Student: The target is the bacterial CRISPR-associated protein Csx3: MTVYQEVTINVNTLYAGETAKLSELDGYVLKAKELAGEGANVVLTGNGPIWLYLKIAHALHGKARKLVYKSPVTGEVLIFNHSPD

The starting binder is a nanobody: EVQLVESGGGVVQPGGSLRLSCAASGFTVSSSFMYWYRQAAGIERELIASISSEGIINYVDSVKGRFTISRDNSENTMYLQMNSLRAEDTGLYYCARLGLEPVGPGSPRYVSVIYWGQGTLVTVSS

The two are predicted to dock like this:
């Protein structure tokens, strides 16, 4: 039985509570990729700008097995799953 | 457990130098995303320098050329060398680490967490 790591990334932790800055986007993406690792199930959550979510989701497509958006309003929303059962 | 302890703050004149230390336990500094932040009175904490797990260093423009981030694997410590200090550099300086915590012991589920030290005060005054 294979157990896959689940990593929840609260996007606020990428910029430490200050306002997200577009000029630092590459740094945020690098942090998200390092947190995600390879082949994990990733959950994106937290209050953050739409452009950050879009860029992170794009960057993780080649690294994460599965990506889910989660919020109190929507619950879990599947973005992609490279290994569906 | 993850702990960060800053030291090296003090009072200096404009143009002076200080070296801050961030002693870490519970993780390896040389393989972690680490940051220096500062907070002046009445404003929000601001990022000033970072070093990635692979050693990629970034500075904000206001400190570039004056501040140098480094780390020492044998002491598990990150440093901030601050030269040519100015009055606007006055503030409480924090180190921080972005990492993952399991949601429970042995869990394969992790959540991103930022860890803060308690801060060390730097005062630049004539």
């Amino acid at each position: 039985m294979t157990v896959y790591q689940e990593v929840t990334i609260n996007v606020n932790t990428l910029y430490a509570g200050e306002t997200a800055k577009l000029s630092e986007l590459d740094g945020y993406v690098l942090k998200a990729k390092e947190l995600a690792g390879e082949g994990a199930n990733v959950v994106l959550t937290g209050n953050g700008p739409i452009w950050l979510y879009l860029k992170i989701a794009h960057a993780l497509h080649g690294k994460a097995r599965k990506l889910v958006y989660k919020s109190p309003v929507t619950g879990e929303v599947l973005i992609f799953n490279h290994s569906p059962d | 457990e993850v702990q960060l302890v800053e030291s090296g703050g003090g009072v200096v004149q404009p143009g002076g130098s200080l070296r801050l230390s961030c002693a870490a336990s519970g993780f390896t500094v040389s393989s972690s995303f680490m940051y220096w932040y500062r907070q002046a009175a009445g404003i929000e904490r601001e990022l000033i320098a970072s070093i990635s797990s692979e050693g990629i260093i970034n500075y904000v423009d206001s400190v570039k050329g004056r501040f140098t981030i480094s780390r020492d694997n044998s002491e598990n410590t990150m440093y901030l060398q601050m030269n040519s200090l100015r009055a606007e550099d006055t503030g409480l300086y924090y180190c921080a680490r972005l990492g993952l915590e399991p949601v429970g012991p042995g869990s394969p589920r992790y959540v991103s967490v930022i860890y803060w030290g308690q801060g060390t005060l730097v005062t630049v005054s004539s």

What is the site like?

Tutor: It combines an exposed strand, helices and loops. Numbering each chain sequentially, the binder's CDR3 pairs with the backbone of target Glu6 and Thr8, CDR1 and CDR2 meet the helix bearing Lys31 and Glu34, and the framework covers target Ala16. All structures and outcomes here are a model's predictions, plausible but unverified by measurement.

Student: Binder Ser53, in CDR2, hydrogen-bonds to target Glu34. Say we engineer in p.Ser53Lys. Gain, loss, or no real change?

Tutor: No real change is predicted, so serine stays. Lysine rests against Glu34 without the hydrogen bond, suggesting that bond is dispensable.

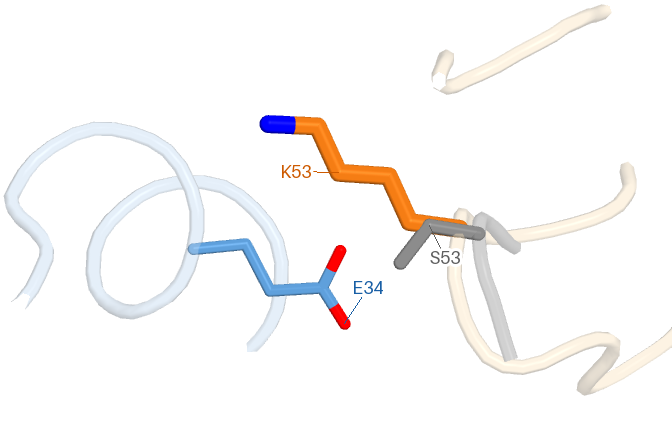
Mutation p.Ser53Lys beside target Glu34, with the old side chain gray, the new one orange and target residues blue. In every panel, a dashed line is a polar contact in that particular model; only those that persist from model to model count as bonds in the text.

Student: In CDR1, Phe33 touches target Leu30, Lys31 and Glu34; in CDR3, Pro108 and Tyr110 touch target Val3 and Gln5 respectively. Does the p.Phe33Ile, p.Pro108Arg, p.Tyr110Leu mutant bind more tightly or more loosely?

Tutor: More tightly, as modelled, and it becomes the running best. Ile33 trades target Leu30 for Leu35, while Arg108 and Leu110 preserve the earlier contacts and backbone pairing. Binder Glu44 also nears the like-charged target Glu18. Isoleucine may fit the helix better, but no single mutation can be credited.

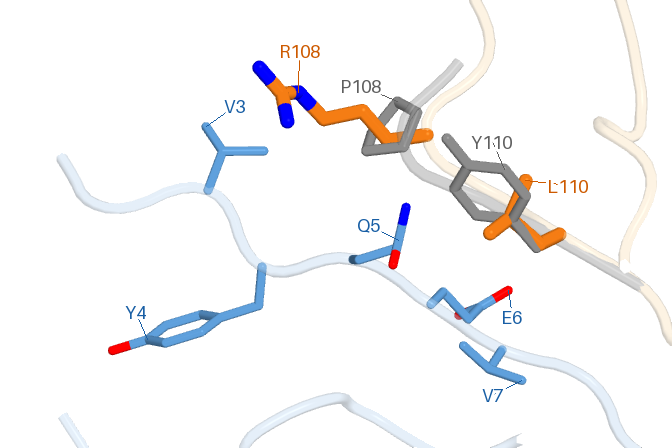
Mutations p.Tyr110Leu and p.Pro108Arg along target Val3 to Val7.

Student: Ser112, in CDR3, pairs with target Thr8 and hydrogen-bonds to Thr13 and the Asn10 backbone. Which way does p.Ser112Val shift affinity?

Tutor: Sharply downward, by prediction. The mutant has no reliable placement on the target. Valine lacks the hydroxyl and adds a branch, probably spoiling a snug polar fit.

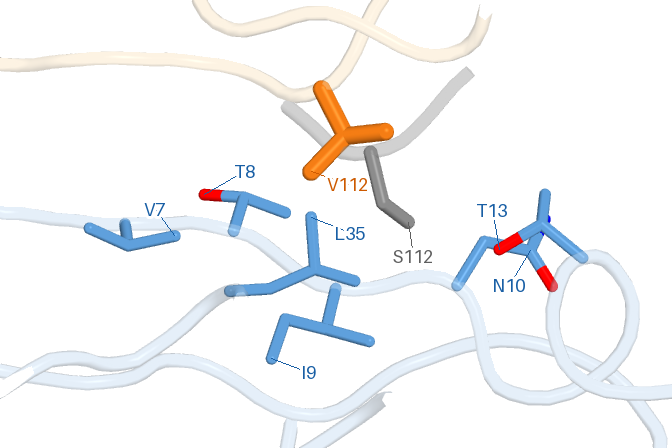
Mutation p.Ser112Val near target Thr8, Asn10 and Thr13.

Student: Tyr35, in CDR1, touches target Lys31, while Leu98, in CDR3, touches target Thr13, Leu14, Lys31 and Leu35. Could p.Tyr35Asp and p.Leu98Tyr, with p.Ser112His at that serine, cost some grip?

Tutor: Yes, the predicted grip loosens greatly. Asp35 gains a salt bridge to Lys31, and Tyr98 hydrogen-bonds to Lys31 and the Thr13 backbone. But His112 abandons Asn10 and Thr13 for target Leu35, which binder Leu100 stops touching. Those losses may outweigh the new bonds.

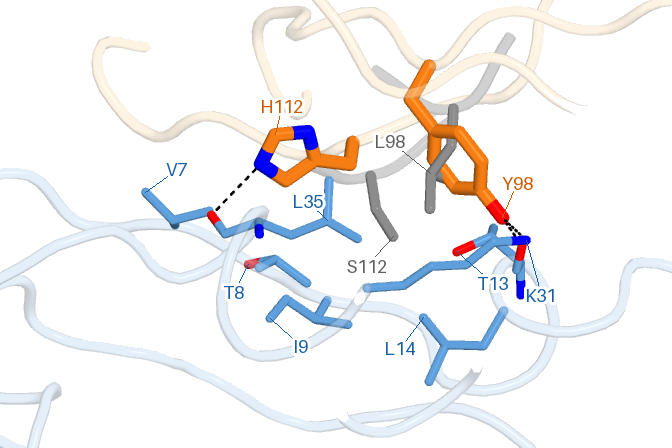
Mutations p.Ser112His and p.Leu98Tyr near target Thr13, Lys31 and Leu35.

Student: Arg109, in CDR3, forms a salt bridge with target Glu6. Does p.Arg109Ser damage the interface?

Tutor: No, binding is expected to hold, though the mutation is not kept. Serine hydrogen-bonds to Glu6, and binder Arg108 shifts its backbone bond from Glu6 to Gln5. The salt bridge seems to add little.

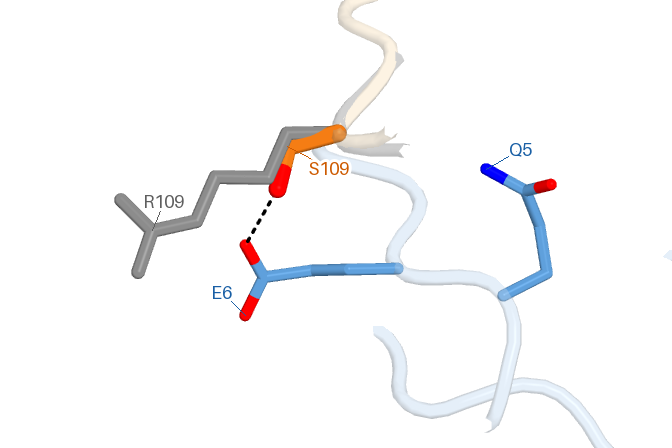
Mutation p.Arg109Ser beside target Gln5 and Glu6.

Student: Say we replace that same bridging arginine through p.Arg109Gln. Gain, loss, or no real change?

Tutor: No real change in computed binding. Glutamine lies against Glu6, and Arg108 makes the same shift. Perhaps water competes for the glutamate, making charge pairing worth little.

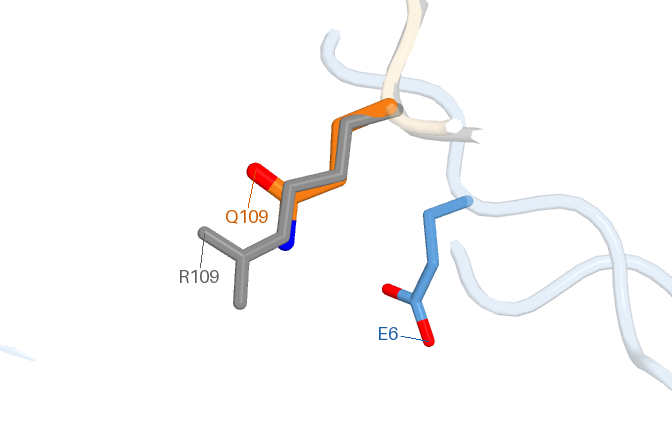
Mutation p.Arg109Gln beside target Glu6.

Student: Binder Leu110 touches target Gln5 and pairs with Glu6 and Thr8. Is the p.Leu110Phe mutant tighter or looser than the running best?

Tutor: Neither; it is predicted to bind about as well, and leucine stays. Phenylalanine makes the same contacts, probably because the hydrogen bonds here use only the backbone.

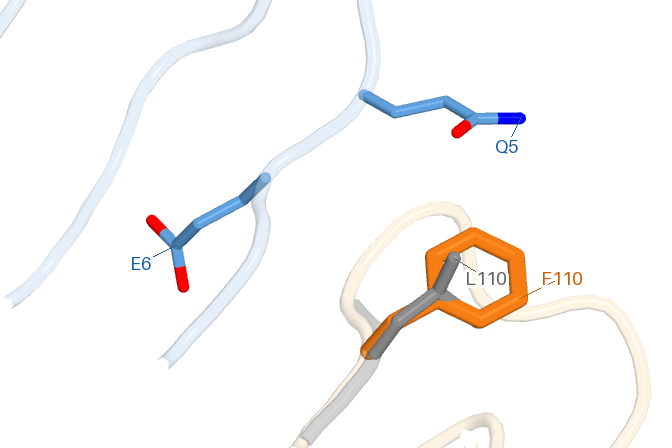
Mutation p.Leu110Phe beside target Gln5 and Glu6.

Student: Leu100, in CDR3, nestles against target Val7 and Leu35. Describe the change in affinity from p.Leu100Trp plus p.Ser53Arg and p.Ser112Leu, which replace the two hydrogen-bonding serines.

Tutor: Predicted affinity falls steeply, leaving no trustworthy structure to inspect. Losing Ser112 is a likely cause, given the valine mutant, though bulky tryptophan may contribute.

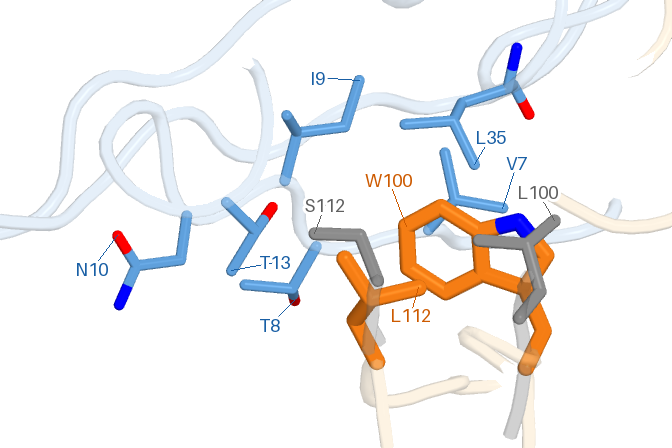
Mutations p.Ser112Leu and p.Leu100Trp near target Val7, Thr13 and Leu35.

Student: Val111, in CDR3, lies against target Thr8. Predict the direction for p.Val111His with p.Leu98Val and p.Ser112Val, both at positions touching target Thr13.

Tutor: Downward; modelled affinity drops a long way, and the binding arrangement is uncertain. Since p.Ser112Val does that alone, we learn little about the other two.

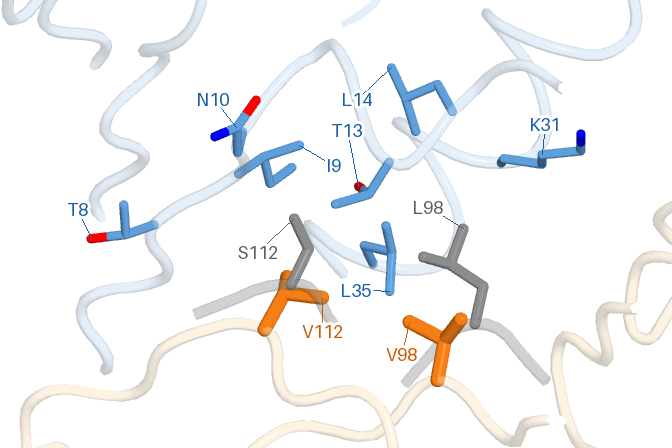
Mutations p.Ser112Val and p.Leu98Val near target Asn10, Thr13 and Lys31.

Student: Could p.Ser112His alone, replacing the hydroxyl that bonds to target Asn10 and Thr13, cost some grip?

Tutor: Yes, the computed grip is far looser, with no dependable bound structure. Histidine can hydrogen-bond, so polarity alone seems insufficient; small size probably matters too.

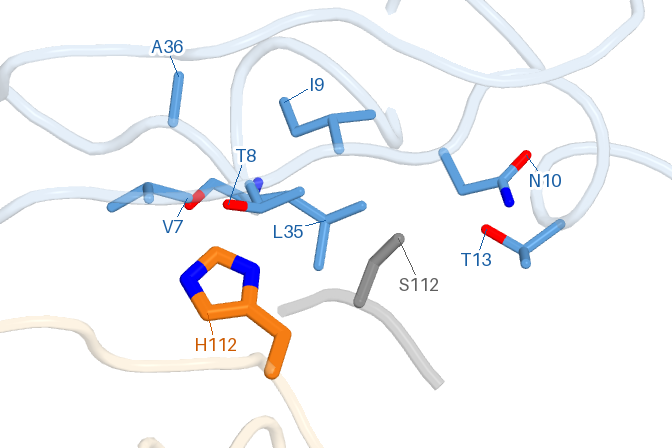
Mutation p.Ser112His near target Asn10, Thr13 and Leu35.

Student: Does p.Ser53Arg by itself, removing the serine's bond to target Glu34, damage the interface?

Tutor: No, predicted binding holds, and the running best is unchanged. Arginine bonds to the Glu34 backbone, while binder Arg108 again switches to target Gln5. Like lysine, it forms no salt bridge here, which may explain the lack of gain.

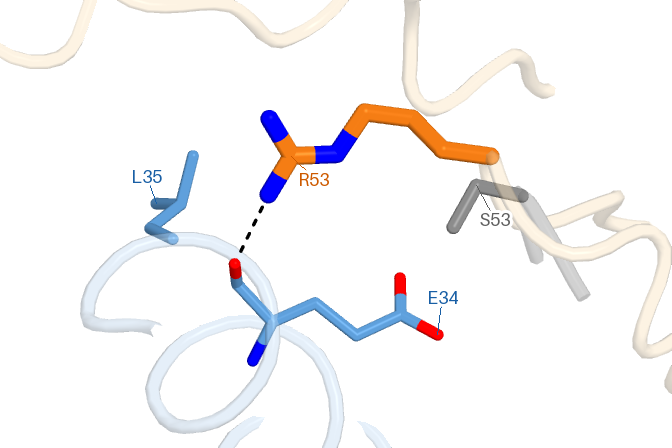
Mutation p.Ser53Arg beside target Glu34 and Leu35.

Student: Ser52, in CDR2, only grazes target Glu34. Say we combine p.Ser52Arg with p.Ser53Thr and p.Arg109Leu, at the positions bonding to Glu34 and Glu6. Gain, loss, or no real change?

Tutor: A predicted loss. Arg52 touches target Leu30 and forms a salt bridge with Glu34, Thr53 hydrogen-bonds to Glu34, and Leu109 touches Glu6 without a bridge. These contacts don't explain the loss, since other mutants give up that bridge harmlessly.

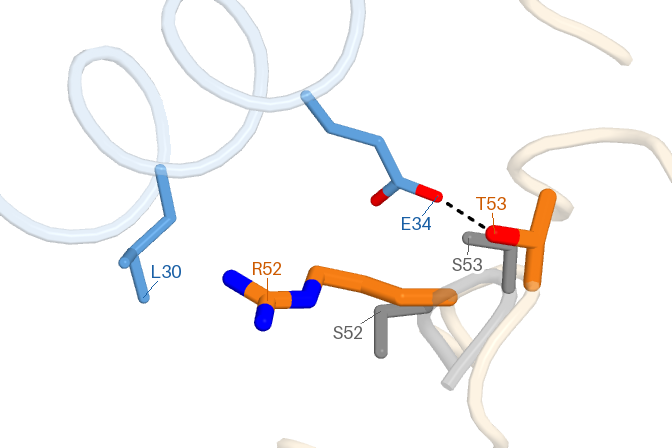
Mutations p.Ser52Arg and p.Ser53Thr beside target Leu30 and Glu34.

Student: Describe the change in affinity from p.Ser52Thr, at that same glancing contact with Glu34.

Tutor: Predicted affinity rises, making this the running best. Threonine also just brushes Glu34, so the contacts offer no explanation. Its extra methyl group might help steady CDR2.

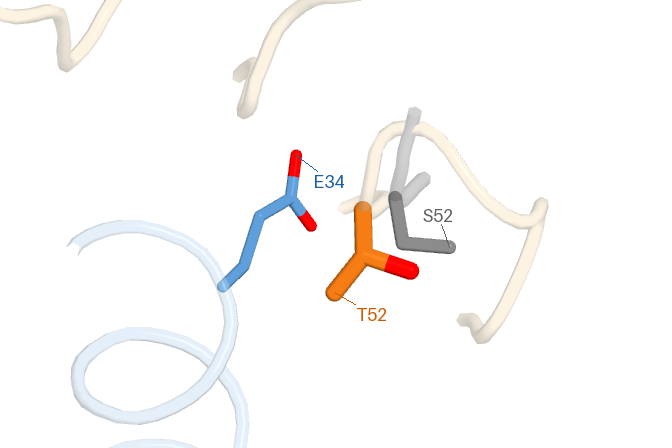
Mutation p.Ser52Thr beside target Glu34.

Student: Binder Ile33 touches target Lys31, Glu34 and Leu35; Leu100 touches Val7 and Leu35; and Leu110 touches Gln5. Which way do p.Ile33Asn, p.Leu100Tyr and p.Leu110Lys together shift affinity?

Tutor: Far downward in the prediction, and no convincing complex emerges. Making three greasy side chains more polar probably weakens the packing, though their effects can't be separated.

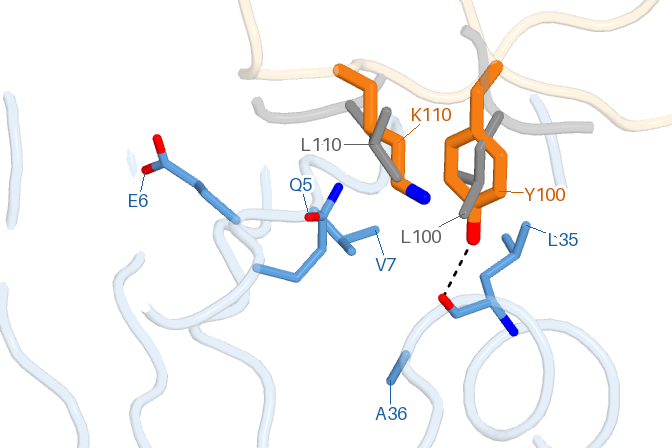
Mutations p.Leu110Lys and p.Leu100Tyr near target Gln5, Val7 and Leu35.

Student: Binder Tyr35 leans on target Lys31. Could p.Tyr35Leu cost some grip?

Tutor: No, the modelled grip tightens, and this becomes the running best. Leucine hardly reaches Lys31, but binder Tyr37 now hydrogen-bonds to the target's Ala16 backbone and touches Gly17, while binder Glu44 meets target Glu18. Removing the ring may let the framework settle against that loop.

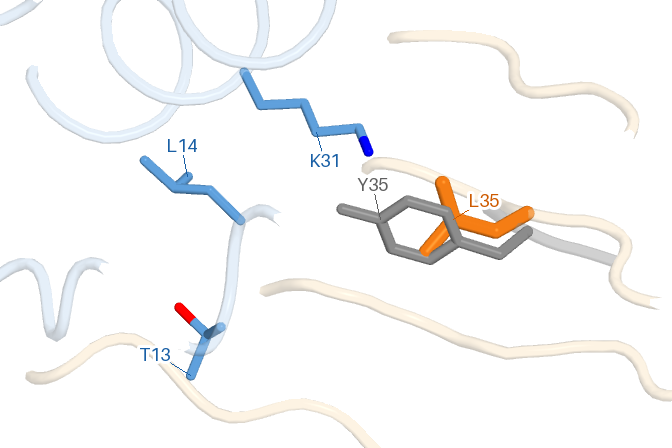
Mutation p.Tyr35Leu near target Thr13, Leu14 and Lys31.

Student: In this running best, Arg109 touches target Glu6 without a salt bridge. Does p.Arg109Ser damage the interface here?

Tutor: No, binding is predicted to hold, and arginine stays. Serine again touches Glu6 and hydrogen-bonds to it, apparently an even trade.

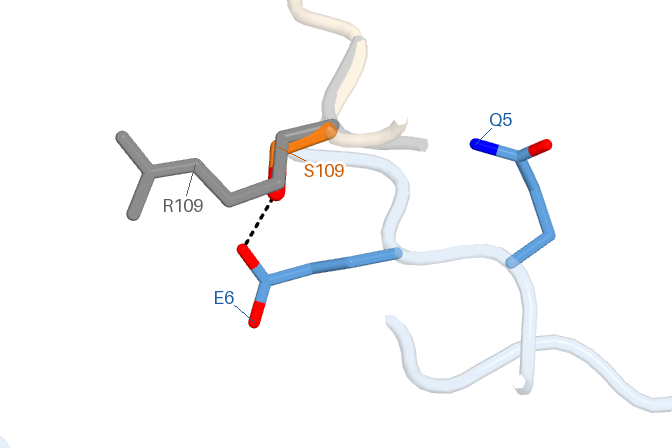
Mutation p.Arg109Ser next to target Gln5 and Glu6.

Student: Which design is best overall?

Tutor: The one carrying p.Phe33Ile, p.Tyr35Leu, p.Ser52Thr, p.Pro108Arg and p.Tyr110Leu. It is predicted to bind far better than the start, with a confidently modelled interface. Its sequence is: EVQLVESGGGVVQPGGSLRLSCAASGFTVSSSIMLWYRQAAGIERELIASITSEGIINYVDSVKGRFTISRDNSENTMYLQMNSLRAEDTGLYYCARLGLEPVGPGSRRLVSVIYWGQGTLVTVSS

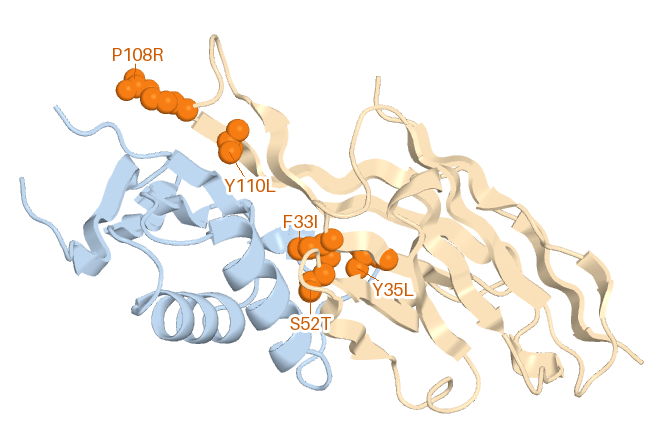
The whole final complex, with the target pale blue, the binder pale orange and side chains that differ from the start as orange spheres.

Student: So what does this target want from a binder?

Tutor: The predictions favor a CDR3 that pairs with the target strand through the backbones of binder positions 108, 110 and 112. They most clearly favor serine at 112, whose small hydroxyl group reaches target Asn10 and Thr13. Position 110 accepts leucine or phenylalanine, and positive charge at 53 or 109 brings no evident advantage, despite the nearby target glutamates.

Around target Leu35, the favored design has aliphatic side chains: binder Ile33, Leu98 and Leu100, although none is varied alone. Single mutations support threonine at binder position 52, which touches target Leu30 in the final complex, and leucine at binder position 35, with framework Tyr37 and Trp116 lying against target Ala16 and Gly17.

The predictions argue against larger residues at 112, against making the hydrophobic contacts more polar all at once, and against counting on a new salt bridge to pay for disruption elsewhere.